Nanobody designs against a barstar family protein

The target is a barstar family protein from a Clostridiales bacterium.

Target sequence: MNIYLLDGKDMTNRDEAYRVIAREMNLPEWFGNNLDALYDCLSEQSKDTAVIFVNTAIAEENLGEYSEKMLACFRDAAQECGYFFKEKR

Starting nanobody (VHH), numbered sequentially along the chain: QVQLVESGGGLVQAGGSLRLSCAASGSSDDYIFRGWYRQAPGKQRELVAAIFDEARIMYADSVKGRFTLSRDNAKNTVYLQMNSLKPEDTAVYYCNVFDDTSYWGQGTQVTVSS

Folding the sequences together gives this model.
């Protein structure tokens, strides 16, 4: 149903990264800006979902190892739920 | 840079068919997805159909069973076959391709009269 486009250029720190994700994916106001909450929300997406995360190299530059933890959430949720996820450095 | 050329829009009676074409040209043909969006007056642009890499095709619920997205890789072109058209399908249809940036066609008007 939806294609979500996430841009690592906009993720200058953890707070901004979660703000971008919540805005682009229309996550609820009670979304708790952490990896567990992120995984839960990503795991609720239907198979009619596509998530595309570009400029992950820039996100890594700004977030360090945390960016890889976030990417793992996206990969794992998409694999478990059967929807499309593509990352591009 | 990717340049998109759309064609195939027009005026058609309800129940009729149209086929939209979008030829892509430019420096790269390594796209993450390609497809069509549409925008009716006063409405937000909405996804109609998209094809990802080679395997997955997504359709809006409102067009499933009536529209078919296909592509001709030799011509770097995607097609949207629109059958059983309804007045609510009236919109400007935009070709869209995405690699790490969205590229949009100029838009082609589809008008379905009752």
């Amino acid at each position: 149903m939806n294609i979500y486009l996430l841009d690592g250029k906009d993720m200058t720190n953890r707070d901004e990264a979660y703000r971008v994700i919540a805005r682009e994916m229309n996550l609820p106001e009670w979304f708790g800006n952490n990896l567990d909450a992120l995984y839960d929300c990503l795991s609720e997406q239907s198979k009619d979902t596509a998530v595309i995360f570009v400029n992950t190299a820039i996100a890594e530059e700004n977030l360090g190892e945390y960016s890889e933890k976030m990417l793992a959430c996206f990969r794992d949720a998409a694999q478990e739920c059967g929807y499309f996820f593509k990352e591009k450095r | 840079q990717v340049q998109l050329v759309e064609s195939g829009g027009g005026l058609v009676q309800a129940g009729g068919s149209l086929r939209l074409s979008c030829a892509a040209s430019g420096s790269s043909d390594d796209y993450i997805f390609r497809g069509w969006y549409r925008q009716a007056p006063g409405k937000q642009r909405e996804l109609v159909a998209a094809i990802f890499d080679e395997a997955r095709i997504m359709y809006a619920d409102s067009v499933k069973g009536r529209f078919t997205l296909s592509r001709d890789n030799a011509k770097n072109t995607v097609y949207l076959q629109m059958n059983s058209l309804k007045p609510e399908d009236t919109a400007v249809y935009y070709c869209n391709v995405f690699d790490d940036t969205s590229y949009w066609g100029q838009g082609t008007q589809v008008t379905v009269s009752s």

Every structure and every effect on binding described here is predicted by computation, not measured.

Design 1. F52I edits the binder's CDR2, where Phe52 rests against target Ile3, Ala50 and Phe84. Once F52I is in the sequence, predicted affinity is far lower. The variant has no reliable docked position, so its contacts cannot be read. The broad ring may be needed to span these three hydrophobic strand residues. The starting design remains the parent sequence.

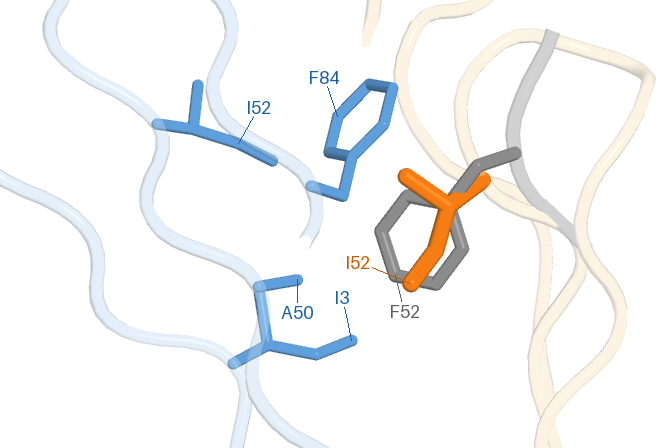
F52I laid onto the earlier design's pose beside target Ile3, Ala50, Ile52 and Phe84, with the old side chain gray, the new one orange and target residues blue. Dashes in these pictures mark polar contacts in a single prediction; the text counts only contacts that most of the models share.

Design 2. M58Y replaces a CDR2 methionine that contacts target Met1, Asp48 and Thr49. Versus the parent sequence, M58Y is predicted to bind worse. Tyr58 keeps only Met1. Binder Phe52 gains Met1, but binder Leu47 leaves Ile3 and binder Arg56 loses its hydrogen bond to the target's Gly82 backbone. A rigid ring probably fits here less well than flexible methionine, and the edit is dropped.

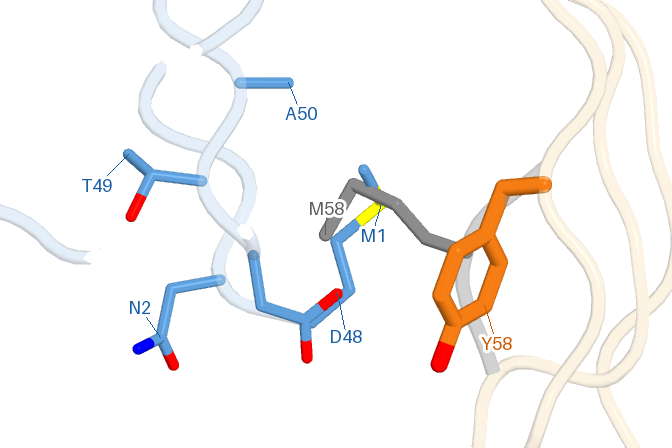
M58Y with target Met1, Asp48 and Thr49.

Design 3. E54N changes Glu54, a CDR2 residue with no lasting hold on the target. The edit may make the binder more potent, as it is predicted to bind better than the parent sequence. Asn54 lies against target Phe84, while binder Arg56 loses its contact with that ring. A shorter, neutral side chain plausibly sits more easily beside an aromatic surface than a carboxylate does. E54N is carried forward in the new parent sequence.

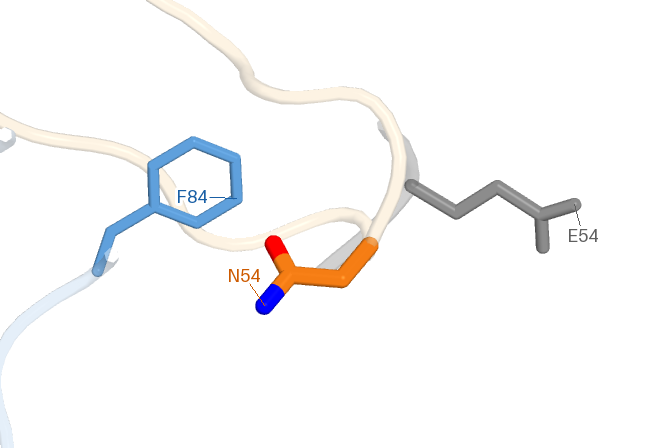
E54N with target Phe84.

Design 4. F33R edits CDR1, where Phe33 sits on target Ile3 and Ile52. With the parent sequence as reference, computed affinity decreases sharply. Arg33 reaches only Ile3, and Asp100 in the binder's CDR3 comes away from target Val54. The two isoleucines offer nothing to offset a positive charge, which probably makes arginine costly here. Phe33 stays.

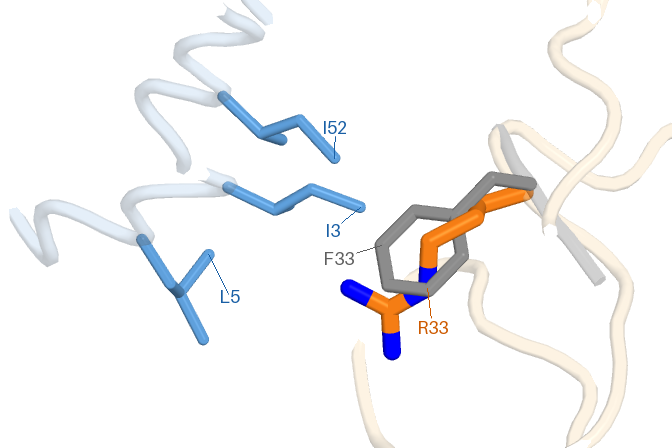
F33R with target Ile3, Leu5 and Ile52.

Design 5. D53W replaces CDR2 Asp53, which in the parent sequence forms a salt bridge with target Lys86. After D53W, the binder is expected to bind more loosely. Trp53 lies against Phe84 and Lys86, and binder Asp100 gains a salt bridge to target Lys88. However, binder Ile32 loses Phe84 and Lys86, and binder Asn54 loses Phe84. The indole appears to displace its neighbors as well as giving up the charge pair. The edit is not kept.

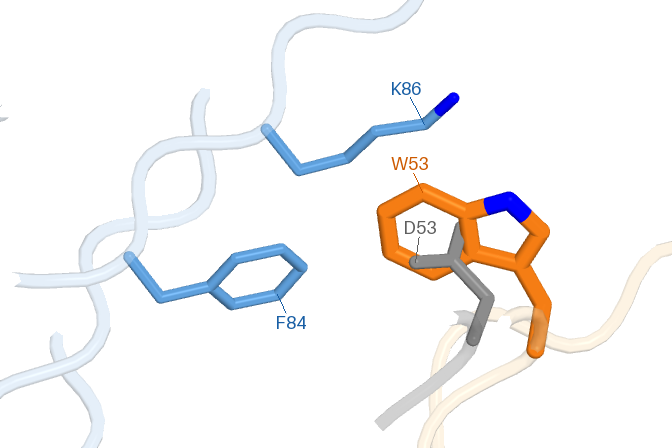
D53W with target Phe84 and Lys86.

Design 6. D53Y puts tyrosine in place of the same aspartate, the partner of target Lys86. With D53Y in the sequence, modelled affinity is lower than in the parent sequence. Tyr53 contacts Phe84 and Lys86. Binder Arg56 takes over from Asn54 on Phe84 but loses its hydrogen bond to target Gly82. As with tryptophan, aromatic packing seems a poor exchange for the salt bridge, so Asp53 stays.

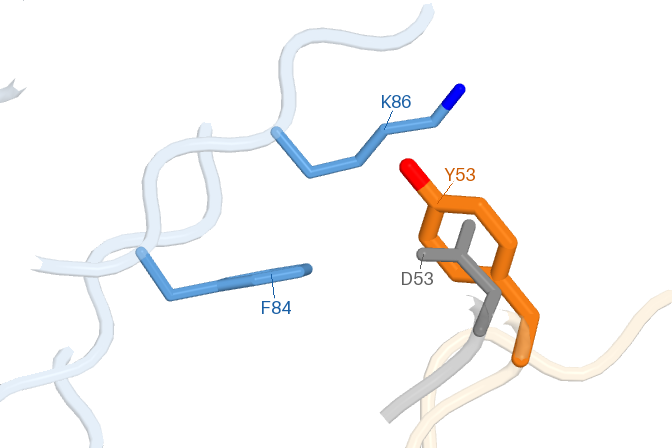
D53Y with target Phe84 and Lys86.

Design 7. M58Y is tried again, now alongside Asn54, with binder Met58 still touching target Met1, Asp48 and Thr49. Versus the parent sequence, it binds worse in the prediction. This time Tyr58 keeps Met1 and Asp48 and hydrogen bonds to the backbone of Thr49, while binder Asp100 loses target Val54. The same outcome in both backgrounds suggests that methionine fits better, even when tyrosine finds a polar partner. Met58 is retained.

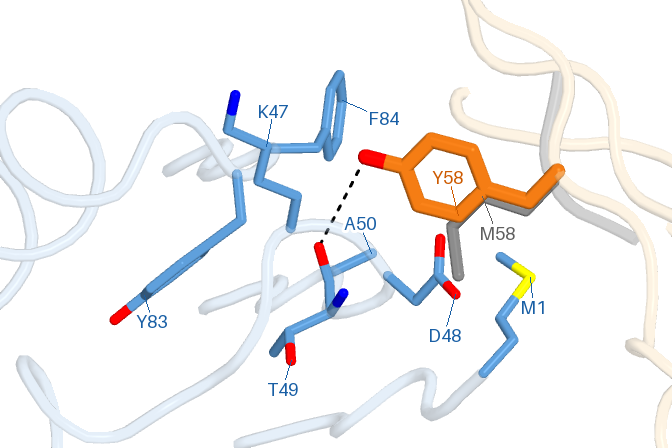
M58Y with target Met1, Asp48, Thr49 and Ala50.

Design 8. F52Q puts a polar amide where the binder's ring meets target Ile3, Ala50 and Phe84. The prediction is a binder far less potent than the parent sequence. Again no dependable binding geometry emerges. Since both a hydrophobic and a polar replacement fare badly, the size and flat shape of phenylalanine probably matter along with its hydrophobicity. Phe52 stays.

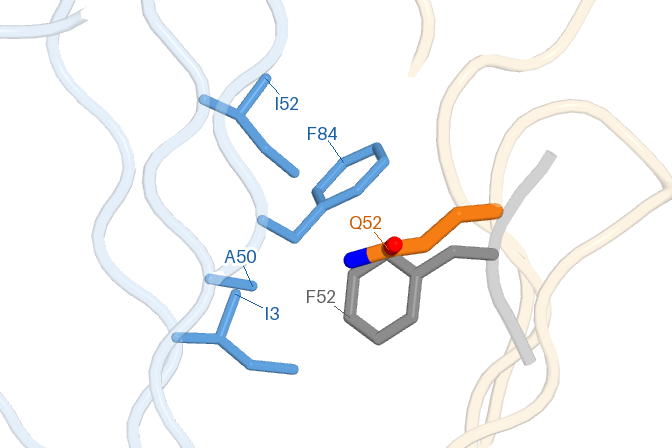
F52Q with target Ile3, Ala50, Ile52 and Phe84.

Design 9. F33W enlarges the CDR1 ring that covers target Ile3 and Ile52. Predicted affinity following F33W falls far below that of the parent sequence. Trp33 still touches both isoleucines, but in the binder's CDR3, Phe98 loses target Ile52 and Asp100 loses target Val54. The larger ring may crowd CDR3 away from the target's strands. The edit is discarded.

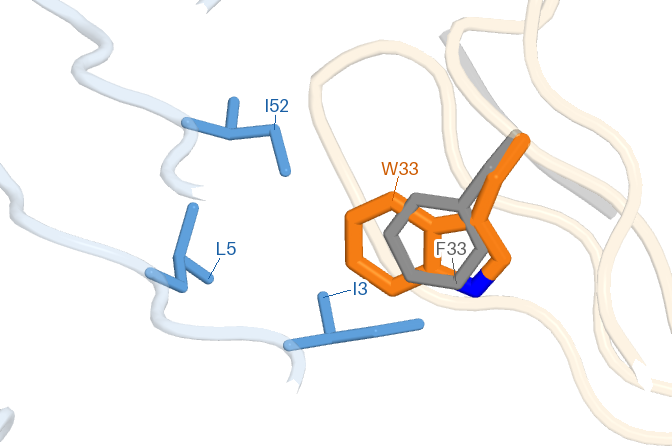
F33W with target Ile3, Leu5 and Ile52.

Design 10. Y59M changes CDR2 Tyr59, which only grazes target Met1 and Asp48. After Y59M, the binder is predicted to bind tighter than the parent sequence. Met59 itself just brushes Met1. Nearby, binder Arg56 regains target Phe84 and binder Met58 gains Ile3, although framework Lys64 loses its salt bridge to target Asp48. The benefit is probably indirect, with neighboring residues settling better onto the hydrophobic surface. The parent sequence now carries E54N and Y59M.

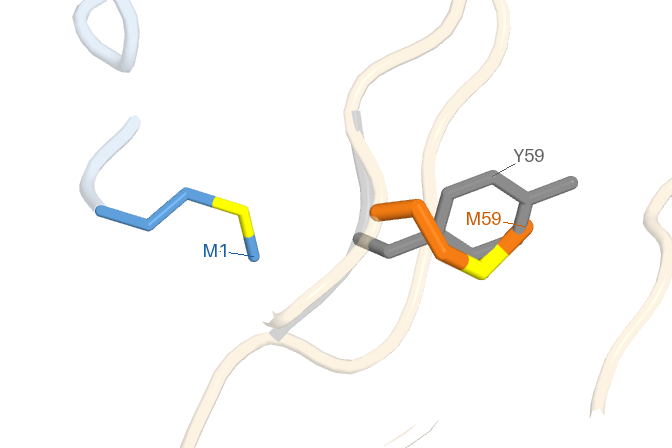
Y59M with target Met1.

Design 11. Y31F removes the hydroxyl from CDR1 Tyr31, which makes no consistent contact with the target. Once Y31F is in the sequence, predicted affinity is essentially unchanged. Phe31 is equally uninvolved, so the hydroxyl seems to matter little to the interface. The parent sequence keeps Tyr31.

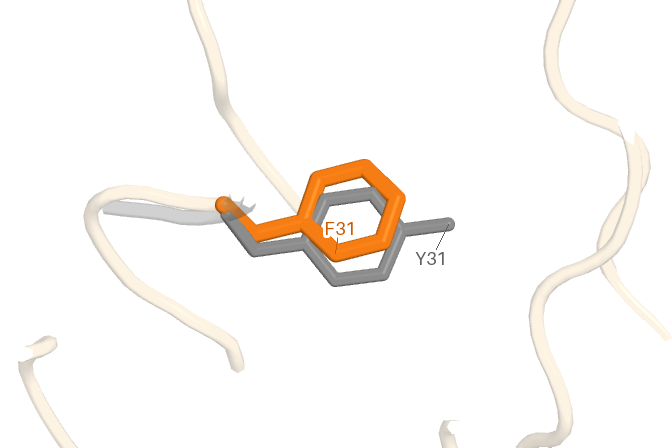
Y31F, with no target residue near enough to be drawn.

Design 12. I32G removes a CDR1 side chain that contacts target Ile52, Phe84 and Lys86. Versus the parent sequence, I32G is computed to bind worse. Gly32 hardly reaches those residues, and binder Asp100 loses target Val54. Binder Asp30 gains a salt bridge to Lys86 and a hydrogen bond from its backbone to target Lys88, and binder Asp53 packs closer to Lys86. These gains apparently cannot replace the hydrophobic contact, and Ile32 stays.

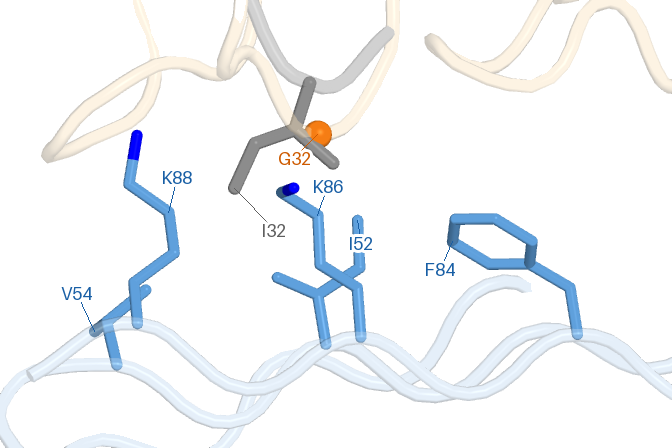
I32G with target Ile52, Phe84, Lys86 and Lys88.

Design 13. I32L swaps the same isoleucine, lying on target Ile52, Phe84 and Lys86, for its isomer. This may leave the binder less potent, with predicted binding weaker than for the parent sequence. Leu32 only skims target Ile52, Val54, Lys86 and Lys88. Binder Phe33, Phe52 and Met58 add hydrophobic contacts, but binder Arg56 loses target Tyr83 and its hydrogen bonds to Lys47 and Gly82. Moving the branch point seems to shift how the binder sits, so shape likely counts as much as size. The edit is dropped.

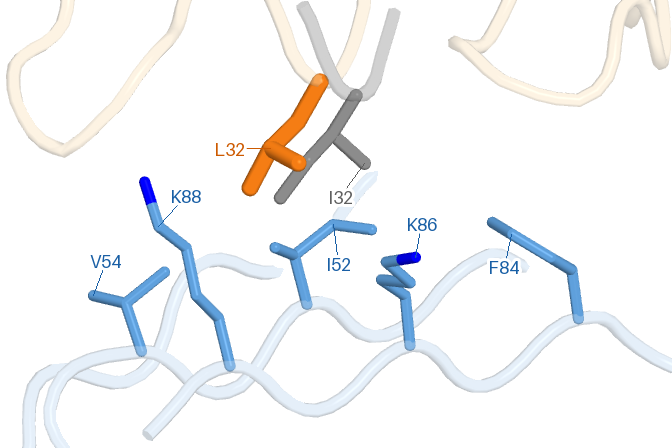
I32L with target Ile52, Val54, Phe84, Lys86 and Lys88.

Design 14. F33Y adds a hydroxyl to the binder's ring over target Ile3 and Ile52. With the parent sequence as reference, modelled affinity is about maintained. Tyr33 holds both isoleucines, and no other contact changes. The six-membered ring presumably does the work, with room for a hydroxyl that adds nothing evident. The parent sequence keeps Phe33.

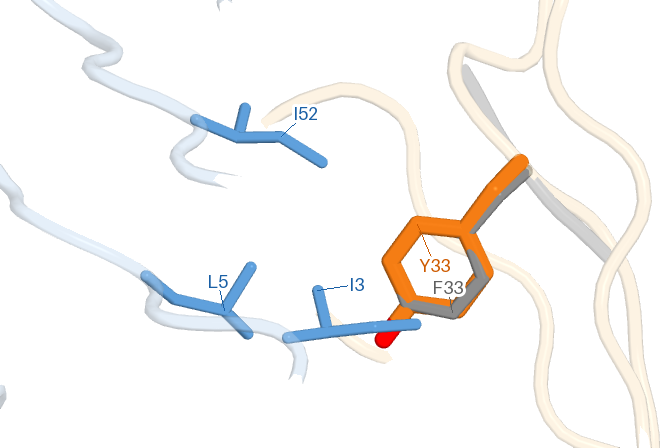
F33Y with target Ile3, Leu5 and Ile52.

Design 15. S102G edits CDR3 Ser102, which only brushes target Leu5. After S102G, the binder is expected to bind much as before. Gly102 has no regular contact with the target, suggesting that the serine's light touch contributes little. The edit is not carried forward.

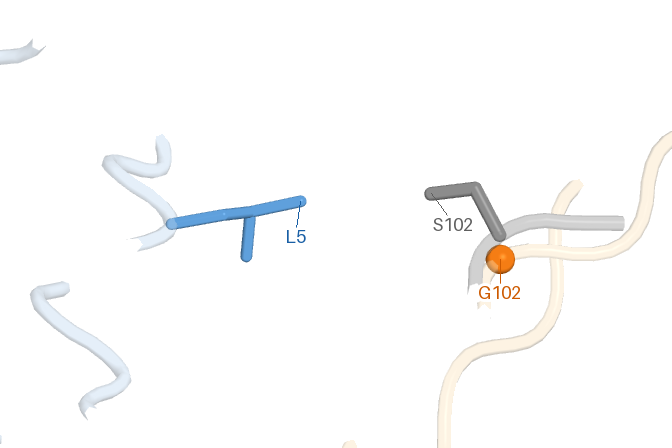
S102G with target Leu5.

Design 16. F33H places an imidazole where binder Phe33 meets target Ile3 and Ile52. With F33H in the sequence, computed affinity is lower than in the parent sequence. His33 keeps only Ile3. Binder Met58 gains target Asp48, while binder Asp100 loses target Val54. The smaller, more polar ring probably covers the isoleucine pair less well, and Phe33 stays.

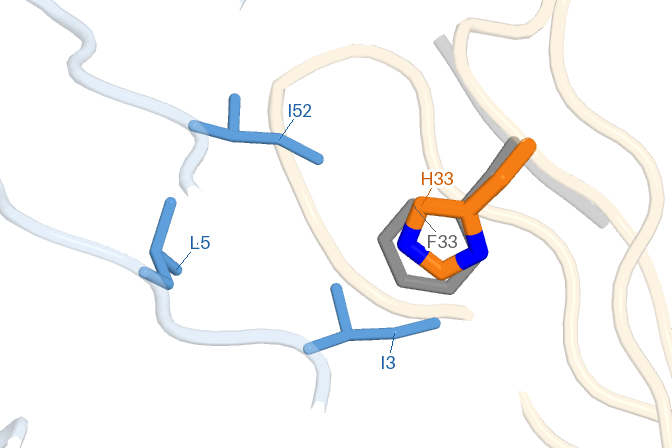
F33H with target Ile3, Leu5 and Ile52.

Design 17. D53E lengthens the binder's acidic side chain that pairs with target Lys86. Versus the parent sequence, D53E is predicted to bind about equally well. Glu53 preserves the salt bridge and also lies along the lysine. Together with the aromatic edits here, this suggests that charge matters more than exact length. The parent sequence retains Asp53.

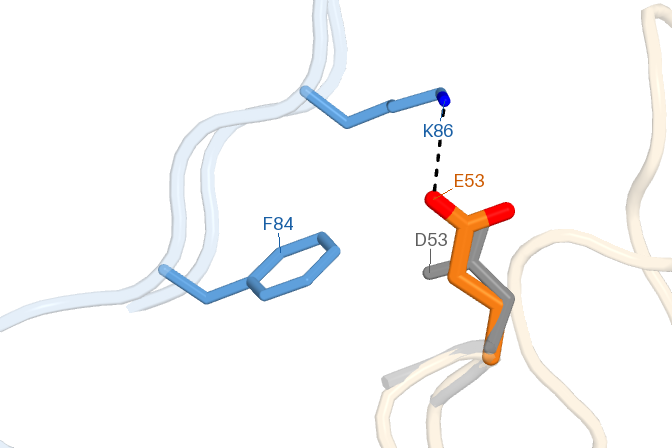
D53E with target Phe84 and Lys86.

Design 18. F33I exchanges the binder's ring on target Ile3 and Ile52 for a branched aliphatic side chain. Relative to the parent sequence, the binder is predicted to be less potent. Ile33 touches both isoleucines and nothing else changes, so the contacts alone do not explain the drop. A flat ring may simply cover them more fully. The edit is set aside.

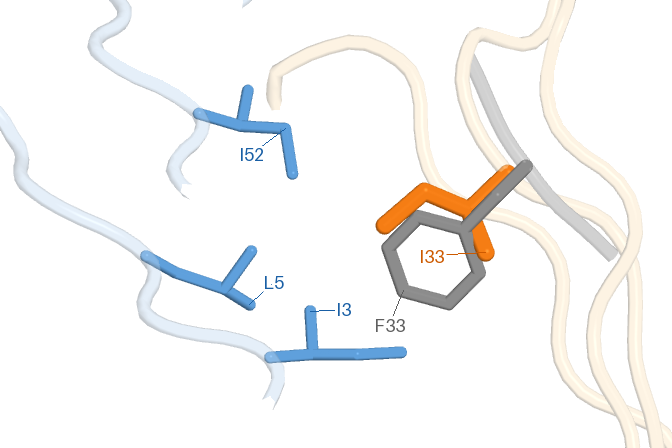
F33I with target Ile3, Leu5 and Ile52.

Design 19. R56I replaces CDR2 Arg56, which hydrogen bonds to the backbone of target Lys47 and Gly82 and lies against Tyr83 and Phe84. Expected affinity following R56I decreases relative to the parent sequence. Ile56 makes no stable contact with the target. It is shorter and has no side-chain hydrogen bond donor, which likely leaves it unable to engage these loops. Arg56 stays.

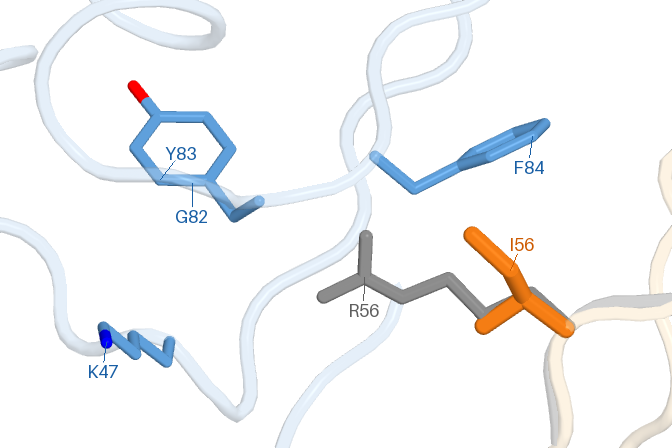
R56I with target Lys47, Gly82, Tyr83 and Phe84.

The best design overall is design 10, which carries E54N and Y59M. It is predicted to bind far better than the starting nanobody, and its interface is modelled with confidence.

Final sequence: QVQLVESGGGLVQAGGSLRLSCAASGSSDDYIFRGWYRQAPGKQRELVAAIFDNARIMMADSVKGRFTLSRDNAKNTVYLQMNSLKPEDTAVYYCNVFDDTSYWGQGTQVTVSS

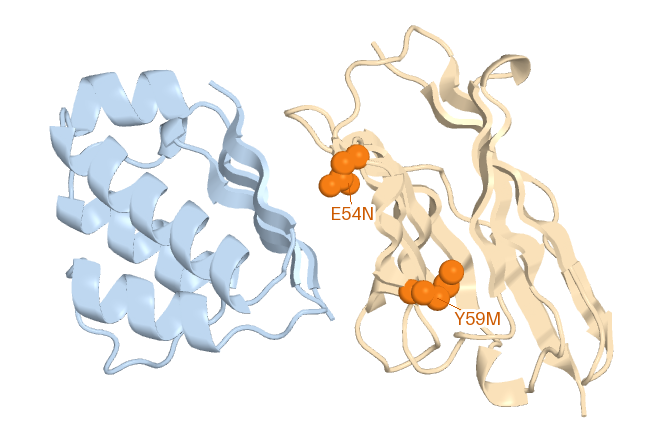
The final complex, with the target pale blue, the binder pale orange and the side chains that differ from the start shown as orange spheres.

The predictions favor a binder that covers the target's hydrophobic strand surface with closely fitting side chains. That means phenylalanine at binder position 52 against target Ile3, Ala50 and Phe84, phenylalanine or tyrosine at 33 over target Ile3 and Ile52, and isoleucine at 32 against target Ile52, Phe84 and Lys86. Binder Leu47, Phe98 and Asp100 extend this coverage to target Met1, Leu5 and Val54, although no edit tests them.

Around that core, the predictions favor an acidic residue at binder position 53 for target Lys86, neutral asparagine at 54 beside Phe84, and arginine at 56 for the backbone of Lys47 and Gly82. Methionine is preferred to tyrosine at both 58 and 59, near target Met1, while positions 31 and 102 tolerate the edits tried. The changes they disfavor most are giving up the ring at 52 and placing arginine or tryptophan at 33. They also weigh against histidine or isoleucine at 33, glycine or leucine at 32, aromatic residues at 53 and isoleucine at 56.